A phenylalanine on a target helix, directly after an aspartate in the chain, gives this site its character: an aromatic ring among charged and polar neighbours. The target is an HD/PDEase domain-containing protein from Eubacteriales. HD domains are named for conserved histidine and aspartate residues that typically bind metal ions.

Target sequence: MEMEQIMKQHRKMFQYVEEMLYSYDRRKGDKSKNKIEYDRYAHTLRVYQWMLRITRELKDDSLDVESLKIATIFHDVGYAVQGDEGHAKESAAICRDYLERRPYTPEQIDFICYLILEHPNKRLLHEKTTPLELVVLMEADMLDDTGAMGIVLDSWITSKEENPSFNEVCRHFEKYTYRHMKQMDFVTAPGKRFWHEKRTLVYEFLRQYRRDLGLMD

The binder is a nanobody, a single antibody domain that makes most of its contacts through three loops, CDR1, CDR2 and CDR3. Both chains are numbered sequentially, so the nanobody numbers follow no antibody scheme.

Starting binder sequence: EVQLVESGGGLVQAGGSLRLSCAASGFTIKYQSMTWYRQAPGKEREWVAAIRNNGKISYADSVKGRFTISRDNSKNTVYLQMNSLKPEDTAVYYCNVRLSPGSSGPENYWGQGTQVTVSS

In silico complex, binder last:
Amino acid sequence: MEMEQIMKQHRKMFQYVEEMLYSYDRRKGDKSKNKIEYDRYAHTLRVYQWMLRITRELKDDSLDVESLKIATIFHDVGYAVQGDEGHAKESAAICRDYLERRPYTPEQIDFICYLILEHPNKRLLHEKTTPLELVVLMEADMLDDTGAMGIVLDSWITSKEENPSFNEVCRHFEKYTYRHMKQMDFVTAPGKRFWHEKRTLVYEFLRQYRRDLGLMD
Amino acid sequence: EVQLVESGGGLVQAGGSLRLSCAASGFTIKYQSMTWYRQAPGKEREWVAAIRNNGKISYADSVKGRFTISRDNSKNTVYLQMNSLKPEDTAVYYCNVRLSPGSSGPENYWGQGTQVTVSS
């Protein structure tokens, strides 16, 4: 299994992040609820794979892949403490605490925590001075919730709204998904190529779906 | 605007020491790989030392044990401490940063250089 082999290098870190994220769920006492909610650990694993795909294609010897791997493993762990806007700050704090007990240099820890802290700030993607490692983490994070995954996730979310219908799913795609995709931009050559593939799928899906609904010929 | 300004060069006798500075503006050096190069008359520019964004340091074989690269993030400045100088260290020394994220690809930024002359 490719994923098991990939995780072997940092298995203790993956296990720590998994335990942190699932420990939060247990503390909330949601045993009676259906576990259909968004799985942050599964998201972390998918983003880790996108990060690896991008780094392998970049083939840039100056890239600090080890710091990037660690930052990716921890990038969303802060959801165990604080959701939404605060998660990156909490993720960086958790990662710092973890690494300070181990033989990492203060400068490497600072860099990893910087990557985690700033990963939601997608405005930095186009700044000349943004480290390539942060660009890769941001691009990997952006790729996960798009394409086929984005179609399924958006459809699922819309079905739980007050008045679900096939037309409302289509409206959601037109109003939010399509607009969001038009605004997304990628800067690395592999990121652009992966994004093009994902974008092409969503456009073709939406075109056919609108036809099926009788909203176009 | 991205700028690099080197200083601290001069004339020194063999065995002496000099400390070069590279003051950066328009970006923070803390998260960038900063590099020193040198160029002697009639020769190609030669890589000397680097300090990476994660703090990892590397040196050309010709300067290992004699030169020390460091940085002060509060002053946004990179240093090159040069000890046990030899006449073959005579060159113009340049500071460099390579900035990568952008649709135009990687761009190198260079300072004006500072002359180091080592007399026998």
């Amino acid at each position: 299994m490719e994923m098991e082999q990939i995780m072997k290098q940092h298995r203790k870190m993956f296990q720590y992040v998994e335990e942190m994220l699932y420990s939060y769920d247990r503390r909330k006492g949601d045993k009676s609820k259906n576990k259909i909610e968004y799985d942050r650990y599964a998201h972390t694993l998918r983003v880790y794979q996108w990060m690896l795909r991008i780094t392998r294609e970049l083939k840039d010897d100056s890239l600090d892949v080890e710091s990037l791997k660690i930052a990716t493993i921890f990038h969303d762990v802060g959801y165990a403490v604080q959701g939404d806007e605060g998660h990156a700050k909490e993720s960086a704090a958790i990662c710092r605490d973890y690494l300070e007990r181990r033989p990492y240099t203060p400068e490497q820890i600072d860099f990893i925590c910087y990557l985690i802290l700033e990963h939601p700030n997608k405005r930095l993607l186009h700044e000349k001075t943004t480290p390539l490692e942060l660009v890769v983490l941001m691009e990997a994070d952006m790729l996960d919730d798009t394409g086929a995954m984005g179609i399924v996730l958006d459809s699922w979310i819309t079905s739980k709204e007050e008045n679900p219908s096939f037309n409302e799913v289509c409206r959601h795609f037109e109003k939010y998904t399509y607009r969001h995709m038009k605004q997304m931009d990628f800067v690395t050559a592999p990121g652009k190529r992966f994004w093009h593939e994902k974008r092409t799928l969503v456009y073709e899906f939406l075109r056919q779906y609108r036809r099926d609904l009788g909203l176009m010929d | 605007e991205v700028q690099l300004v080197e200083s601290g060069g001069g004339l020194v006798q063999a065995g002496g020491s000099l400390r070069l500075s590279c003051a950066a503006s328009g970006f923070t050096i803390k998260y960038q790989s900063m590099t020193w190069y040198r160029q002697a008359p009639g020769k190609e520019r030669e890589w000397v030392a680097a300090i990476r964004n994660n703090g990892k340091i590397s040196y050309a074989d010709s300067v290992k044990g004699r030169f020390t690269i460091s940085r002060d993030n509060s002053k946004n400045t990179v240093y090159l401490q040069m000890n046990s100088l030899k006449p073959e260290d005579t060159a113009v020394y340049y500071c460099n940063v390579r900035l990568s994220p952008g649709s135009s690809g990687p761009e190198n930024y260079w300072g004006q250089g500072t002359q180091v002359t080592v007399s026998s």

The phenylalanine is Phe111 of the target. Around it lie Asp110, Tyr114, Glu107 and Gln108 on helices, and a loop carrying Asp60, Ser62 and Asp64. A second loop, around Lys128 and Thr129, lies under CDR3. In the starting model, binder Tyr31 packs against Phe111 and Tyr114, Asn53 and Asn54 cover the neighbouring helix and loop, and Leu99 rests on Thr129.

All structures and binding outcomes here are computed; none has been measured. Each design below is compared with the template, the best version so far.

### Design 1: F27Y/K30L/N54T/L99P

This design makes four replacements: F27Y and K30L in CDR1, N54T in CDR2 and L99P in CDR3. If they are applied together, binding is predicted to go down, and the template stays as it was. In the template, Phe27 and Leu99 pack on the target's Thr129, Lys30 lies against Asp110, and Asn54 hydrogen-bonds to Asp64. The model gives no reliable placement for any of the four new side chains. K30L does remove a positive charge beside an aspartate, which may contribute, but the four effects cannot be separated.

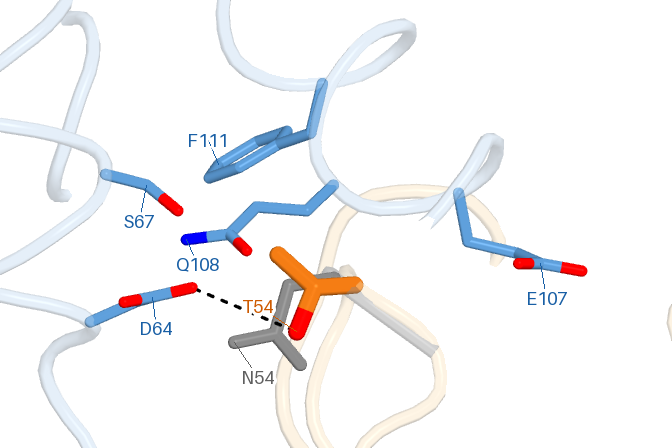
Close-up of N54T, with the old side chain in gray, the new one in orange and target residues Asp64, Ser67, Glu107, Gln108 and Phe111 in blue. Dashes in these pictures mark polar contacts in a single prediction; the discussion ignores those that don't recur across predictions.

### Design 2: Y31H/N53P/N54D/S100P

Here CDR1 takes Y31H, CDR2 takes N53P and N54D, and CDR3 takes S100P. The variant's engagement with the target likely fades, and the template is kept. Tyr31 had packed on the target's Phe111 and Tyr114, Asn53 had packed on Phe111 and hydrogen-bonded to Glu133, and Asn54 had bonded to Asp64; Ser100 had made only slight contact with Lys128. None of the replacements settles into a dependable position. N54D sets an acid near the target's Asp64, so charge repulsion is a plausible part of the loss.

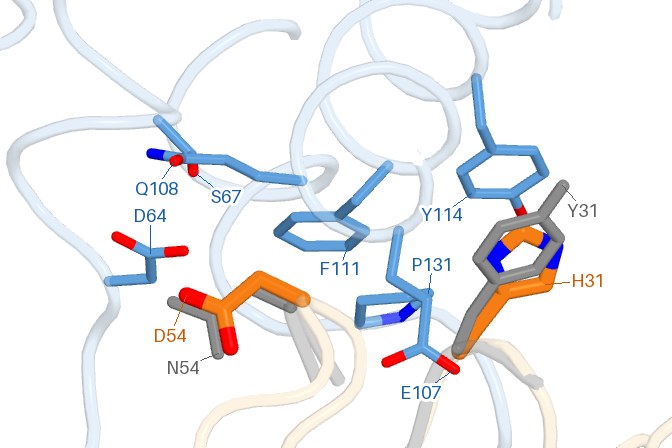
Close-up of N54D and Y31H, the variant laid onto the earlier design's pose, with target residues Asp64, Ser67, Glu107, Gln108, Phe111, Tyr114 and Pro131.

### Design 3: Y31F

A single replacement, Y31F, takes the hydroxyl off the CDR1 tyrosine. If it is introduced, the predicted verdict for binding is improvement, and Phe31 is carried forward into the template. The tyrosine packed on the target's Phe111 and Tyr114; the phenylalanine keeps both contacts and also packs on Asp110. The likely reason is that the aromatic ring does most of the work here, and it survives the change.

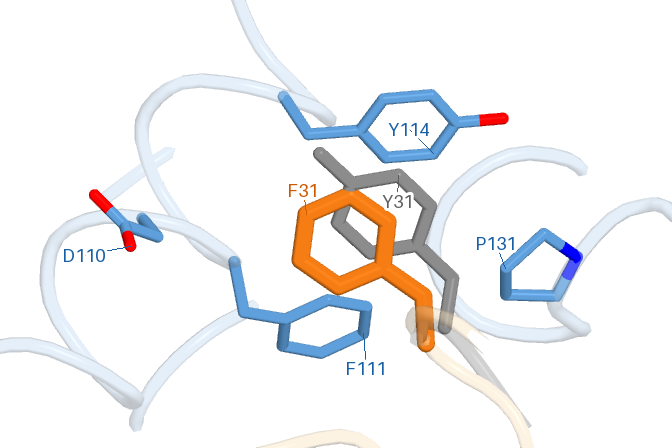
Close-up of Y31F beside target residues Asp110, Phe111, Tyr114 and Pro131.

### Design 4: R52E/G55R/G102Y/S103W

CDR2 receives R52E and G55R, while CDR3 receives G102Y and S103W. With these four, binding comes out far weaker than for the template in the computation, so none is kept. Arg52's side chain had hydrogen-bonded to the backbone of the target's Ser62, and Ser103 had paired backbone to backbone with Val187. Gly55 and Gly102 had touched the target only lightly. No replacement finds a trustworthy pose. R52E swaps a base for an acid near an acidic loop, a plausible source of repulsion, though the group hides each share.

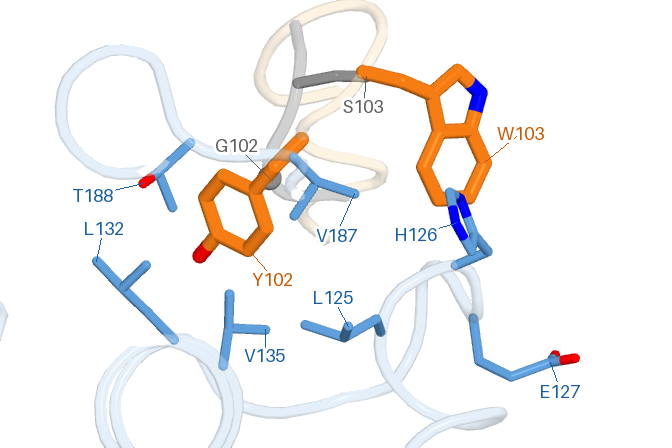
Close-up of S103W and G102Y near target residues Leu125, His126, Glu127, Leu132, Val135, Val187 and Thr188.

### Design 5: S100G

S100G strips a CDR3 serine of its side chain. Where it is made, this binder's predicted affinity is preserved, roughly level with the template, which remains unchanged. Residue 100 bonds through its backbone to the backbone of the target's Lys128, and glycine keeps that bond. Elsewhere, binder Arg98 loses a hydrogen bond to Ser62. The serine side chain was probably contributing little, since the contact at this position does not depend on it.

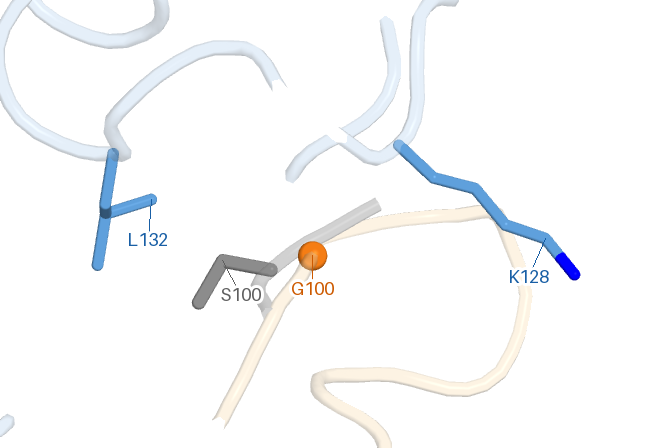
Close-up of S100G with target residues Lys128 and Leu132.

### Design 6: L99F

L99F exchanges one nonpolar CDR3 side chain for a larger, aromatic one. If it is applied, binding is predicted to go up, and Phe99 joins Phe31 in the template. Both leucine and phenylalanine pack on the target's Lys128 and Thr129. The model also drops Arg98's contacts with Asp60 and Ser62, so the contact list alone does not explain the gain. The larger nonpolar surface of phenylalanine is a reasonable inference.

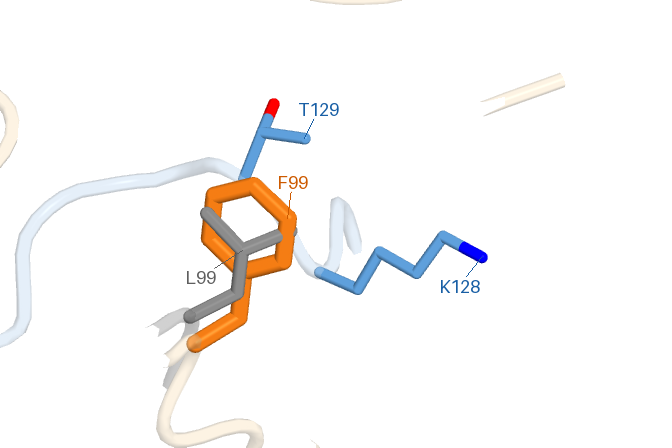
Close-up of L99F against target residues Lys128 and Thr129.

### Design 7: K30R/N53S/S103T/Y109K

This design combines K30R in CDR1, N53S in CDR2, and S103T and Y109K in CDR3. Its engagement with the target likely fades, and the template stands. Arg30 gains a salt bridge with the target's Asp110, where Lys30 had only grazed it. Ser53 still packs on Phe111 but gives up Asn53's hydrogen bond to Glu133. Thr103 packs on Val187 without the former backbone bond, and Lys109 loses Tyr109's hydrogen bond to Lys128. Like charges at 109 and Lys128 may hurt, but the loss belongs to the set.

### Design 8: F31Y/S33N/R52K/N54P

F31Y restores the original CDR1 tyrosine, S33N changes a neighbour in the same loop, and R52K and N54P alter CDR2. If the four are introduced, the predicted verdict for binding is improvement, and all four enter the template. Tyr31 still packs on the target's Phe111 and Tyr114, and its side chain now hydrogen-bonds to the backbone of Asp110. Pro54 gives up a hydrogen bond to Asp64 but packs on Asp64, Gln108 and Phe111. Asn33 and Lys52 only brush Ser62, and Asn53 loses its bond to Glu133. The added nonpolar contact of proline with Phe111 may help, but no single replacement can claim the gain.

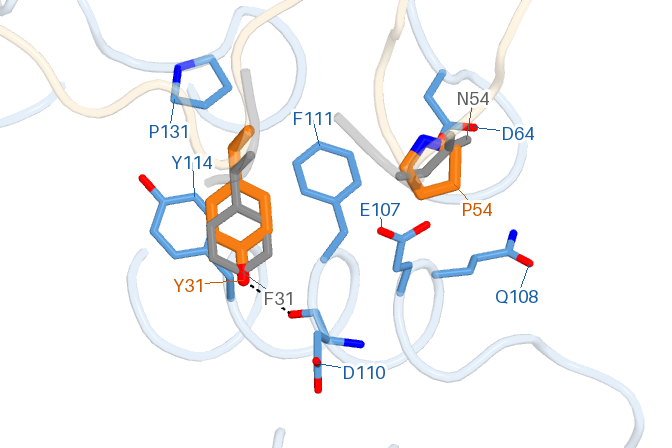
Close-up of N54P and F31Y among target residues Asp64, Glu107, Gln108, Asp110, Phe111, Tyr114 and Pro131.

### Design 9: F99Y

F99Y adds one hydroxyl to the CDR3 aromatic ring. With it, binding comes out far weaker than for the template, by prediction, and Phe99 stays. The listed contacts are identical: both rings pack on the target's Lys128 and Thr129. They therefore do not explain the drop; a cost for placing a polar hydroxyl here is only a possibility.

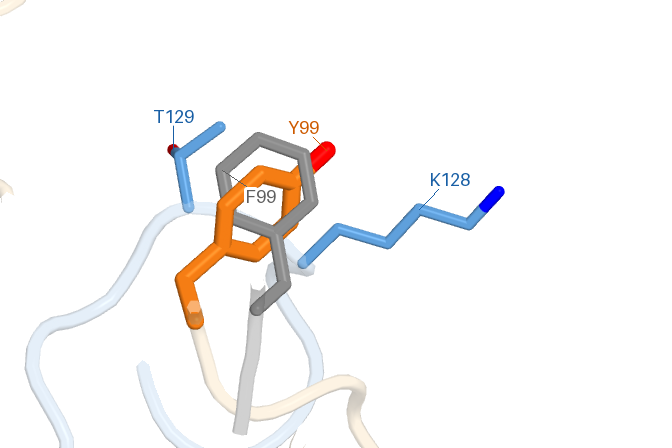
Close-up of F99Y with target residues Lys128 and Thr129.

### Design 10: Y31F/Q32P/P54N/F99L

Y31F and Q32P change CDR1, while P54N and F99L return two positions to their starting residues. Where these are made, this binder's modelled affinity slips by a large margin, and the template is retained. Gln32's side chain had hydrogen-bonded to the backbone of the target's Thr129, Pro54 had packed on Asp64, Gln108 and Phe111, and Phe99 had covered Lys128 and Thr129. All four new residues lack a well-defined pose. Proline cannot replace glutamine's polar side chain, which may matter, but the combination obscures the cause.

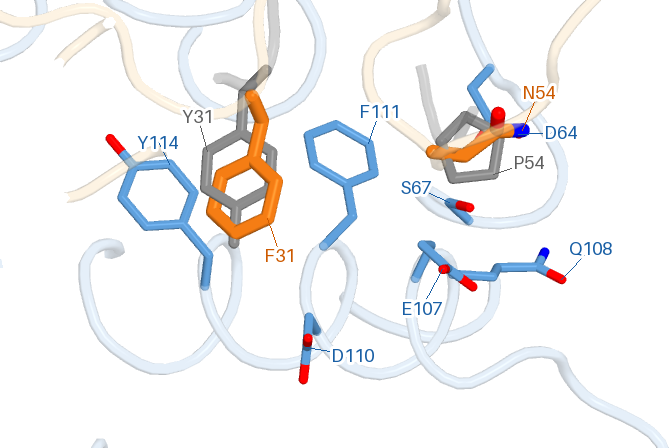
Close-up of P54N and Y31F with target residues Asp64, Ser67, Glu107, Gln108, Asp110, Phe111 and Tyr114.

### Design 11: Y31F/F99A/S103P/E107D

One CDR1 replacement, Y31F, joins three in CDR3: F99A, S103P and E107D. If they are applied, binding is predicted to go down sharply, and the template does not change. Phe31 packs on the target's Asp110, Phe111 and Tyr114, yet Ala99 scarcely meets Lys128, and Asp107 of the binder loses the salt bridge that binder Glu107 made with that lysine. Ser103 had made only faint contact with Lys192, and Pro103 has none that lasts. New contacts from Ser100 to Lys128 and Pro101 to Leu132 do not offset this. The small size of alanine probably contributes, without being the proven cause.

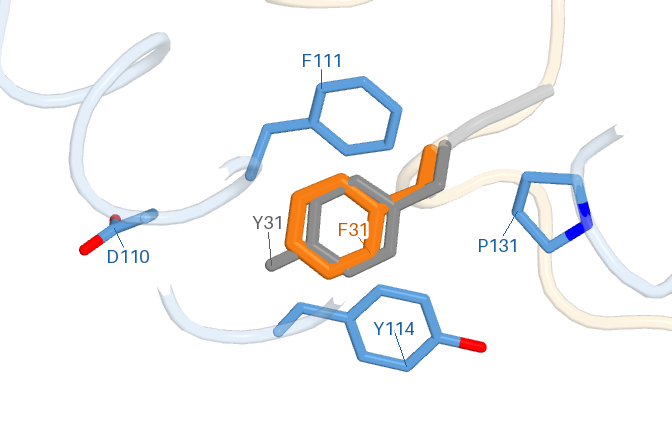
Close-up of Y31F with target residues Asp110, Phe111, Tyr114 and Pro131.

### Design 12: Y31K

Y31K puts a flexible, charged side chain where CDR1 has an aromatic ring. The variant's engagement with the target likely fades severely, and Tyr31 remains in the template. Tyrosine packs on the target's Phe111 and Tyr114 and bonds to the backbone of Asp110; the model cannot place the lysine with confidence. Lysine's charge might suit Asp110, but it brings no ring to set against the two target aromatics, a likely reason for the loss.

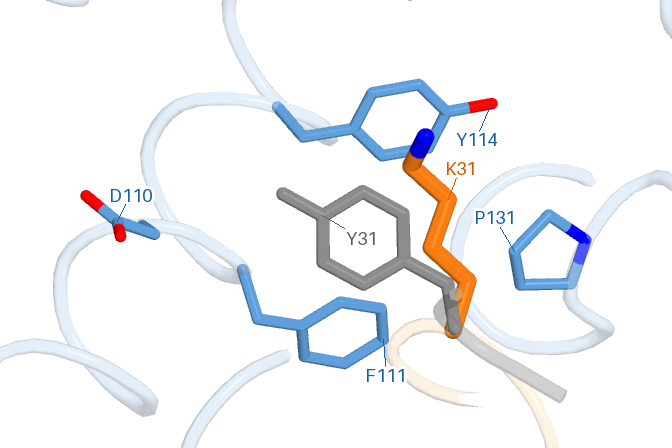
Close-up of Y31K with target residues Asp110, Phe111, Tyr114 and Pro131.

### Design 13: Y31F/P54N/F99L/S100T

Y31F, P54N and F99L appear again, now with S100T in CDR3. If the set is introduced, the predicted verdict for binding is impairment, and the template holds. The contacts look rich. Phe31 packs on the target's Asp110, Phe111 and Tyr114, Asn54 regains its bond to Asp64, and Leu99 still covers Lys128 and Thr129. Thr100 bonds to the backbone of Glu127, Lys128 and Thr130 and packs on several neighbours, while Asn53 bonds to Glu133. These contacts do not account for the result.

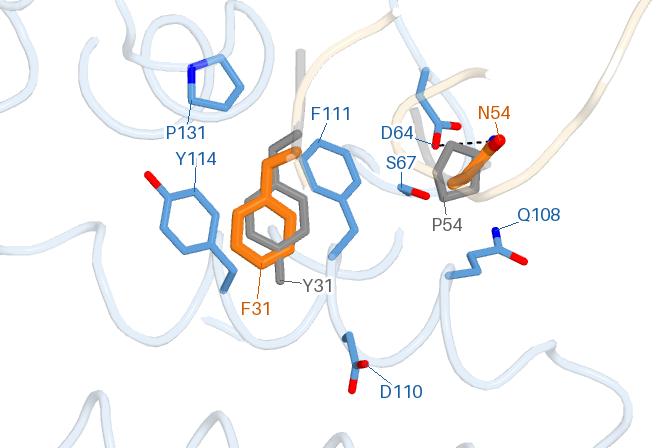
Close-up of P54N and Y31F with target residues Asp64, Ser67, Gln108, Asp110, Phe111, Tyr114 and Pro131.

### Design 14: Q32H

Q32H replaces a CDR1 amide with an imidazole ring. With it, binding comes out weaker than for the template in the model, and Gln32 is kept. Both side chains hydrogen-bond to the backbone of the target's Thr129, and histidine also packs on Pro131. Lys30 gains a salt bridge with Asp110, but Tyr31 loses its bond to that residue's backbone and Pro54 loses Phe111. Those two losses may outweigh the local gains.

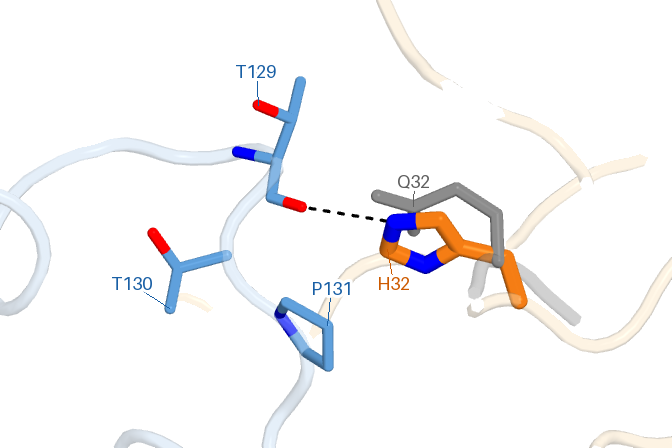
Close-up of Q32H with target residues Thr129, Thr130 and Pro131.

### Design 15: F27R/N53D/S100I/S103R

F27R alters CDR1, N53D alters CDR2, and S100I and S103R alter CDR3. Where they are made, this binder's predicted affinity slips a long way, and the template survives intact. Phe27 had lightly met the target's Thr129, Asn53 had packed on Phe111, Ser100 on Leu132, and Ser103 had skimmed Lys192. The replacements have no clear resting place in the model. S103R brings a positive charge towards Lys192, so repulsion may play a part, though the other three cannot be excluded.

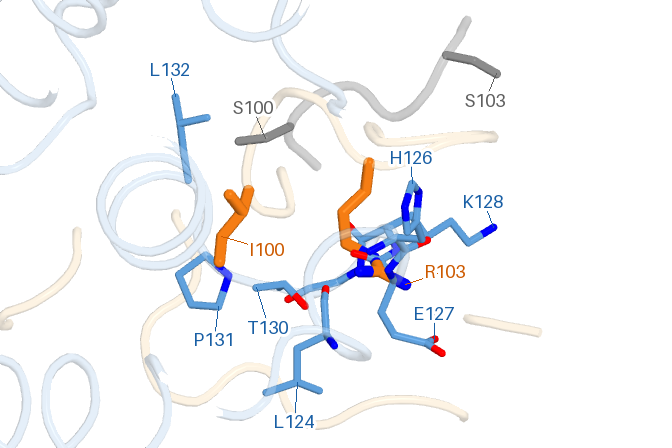
Close-up of S103R and S100I, the variant laid onto the earlier design's pose, with target residues Leu124, His126, Glu127, Lys128, Thr129, Thr130, Pro131 and Leu132.

### Design 16: P54L/G55R/S100G/N108Y

P54L and G55R sit side by side in CDR2, and S100G and N108Y lie in CDR3. If they are applied, binding is predicted to go up, and all four are carried forward. Arg55 forms a salt bridge with the target's Asp64, hydrogen-bonds to Ser67 and packs on Gln108, where Gly55 had barely reached Glu107. Leu54 keeps only a light touch on Glu107, Gly100 pairs with the backbone of Lys128, and Tyr108 makes no lasting contact. Lys52 gains a salt bridge with Glu133, while Tyr31 adds Pro131 but loses its bond to Asp110. Opposite charges at Arg55 and Asp64 offer a likely explanation, not an isolated one.

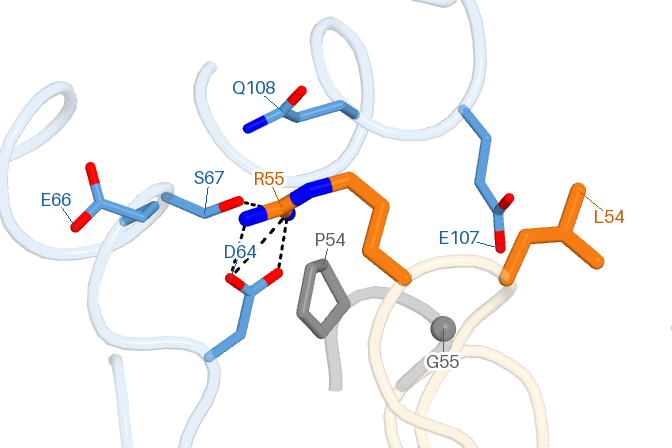
Close-up of P54L and G55R, the old binder laid onto the new pose, with target residues Asp64, Glu66, Ser67, Glu107 and Gln108.

### Design 17: F99Y

F99Y is tried again, this time on the updated template. The variant's engagement with the target likely fades, and by a large amount, so Phe99 stays. The tyrosine still packs on the target's Lys128 and Thr129. Binder Glu107 adds packing on Lys128, while Tyr109 loses its hydrogen bond to the same lysine. That lost bond may contribute, but the contacts at position 99 itself show no difference.

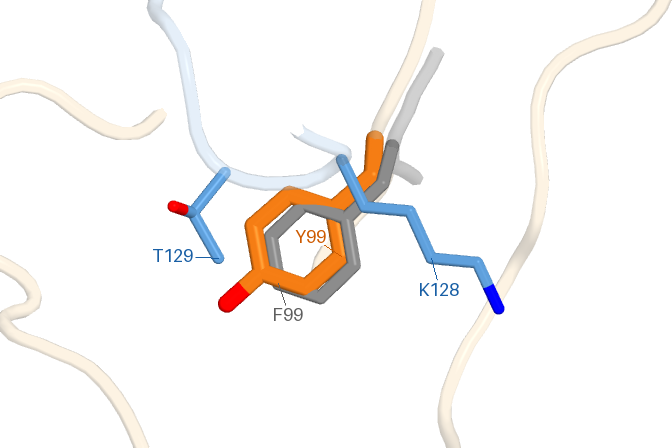
Close-up of F99Y on the updated template, with target residues Lys128 and Thr129.

### Design 18: Y31F/R55G/F99L/P101A

Y31F changes CDR1, R55G changes CDR2, and F99L and P101A change CDR3. If they are introduced, the predicted verdict for binding is severe impairment, and the template is left alone. Arg55 had held the target's Asp64 and Ser67, Phe99 had packed on Lys128 and Thr129, and Pro101 had lightly touched Leu132, Val187 and Thr188. The model is unsure where any of the new residues sit. R55G deletes a charge that paired with Asp64, a probable but unisolated factor.

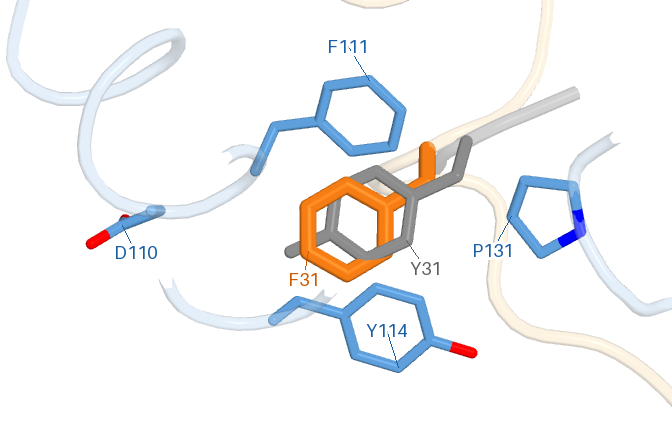
Close-up of Y31F with target residues Asp110, Phe111, Tyr114 and Pro131.

### The best design

The best design overall is the template set by Design 16. It is predicted to bind far better than the starting binder, and its modelled interface carries moderate confidence.

Final binder sequence: EVQLVESGGGLVQAGGSLRLSCAASGFTIKYQNMTWYRQAPGKEREWVAAIKNLRKISYADSVKGRFTISRDNSKNTVYLQMNSLKPEDTAVYYCNVRFGPGSSGPEYYWGQGTQVTVSS

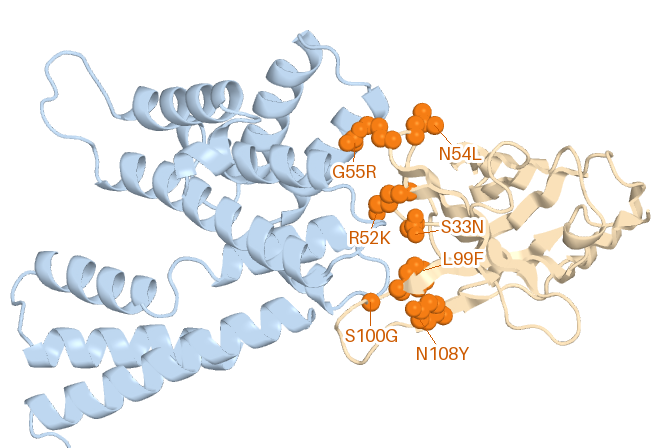
The whole final complex, target in pale blue and binder in pale orange, with side chains that differ from the start shown as orange spheres.

### What this target wants from a binder

The clearest lesson is at position 99. The predictions favor phenylalanine over the Lys128 and Thr129 loop: it beats leucine when tested alone, and tyrosine is far worse on two templates. Alanine and proline appear only in losing groups.

Position 31 calls for an aromatic ring against Phe111 and Tyr114. Lysine alone is strongly disfavored. Phenylalanine beats tyrosine in the starting background, but tyrosine returns within a favored group, so the choice between them remains open. At position 32, glutamine is favored over histidine, and its side chain reaches the backbone of Thr129.

In CDR2, the acidic target surface appears to suit basic side chains. Lys52 pairs with Glu133 and Arg55 with Asp64 in the best model, and Lys56 bonds to the backbone of Asp61. The evidence is grouped, and G55R also occurs in a failed set beside R52E, so context matters. Position 54 is less settled: proline and leucine each arrive in favored groups, while threonine and aspartate appear in losing ones.

At position 100, glycine alone is neutral, and the backbone bond to Lys128 seems to matter more than a side chain. Arg71 and Arg98, never varied, form modelled salt bridges with Glu107 and Asp60. The predictions favor keeping them, keeping binder Glu107 opposite Lys128, and avoiding added acids near the acidic patch, a polar hydroxyl at position 99, and the loss of the ring at position 31.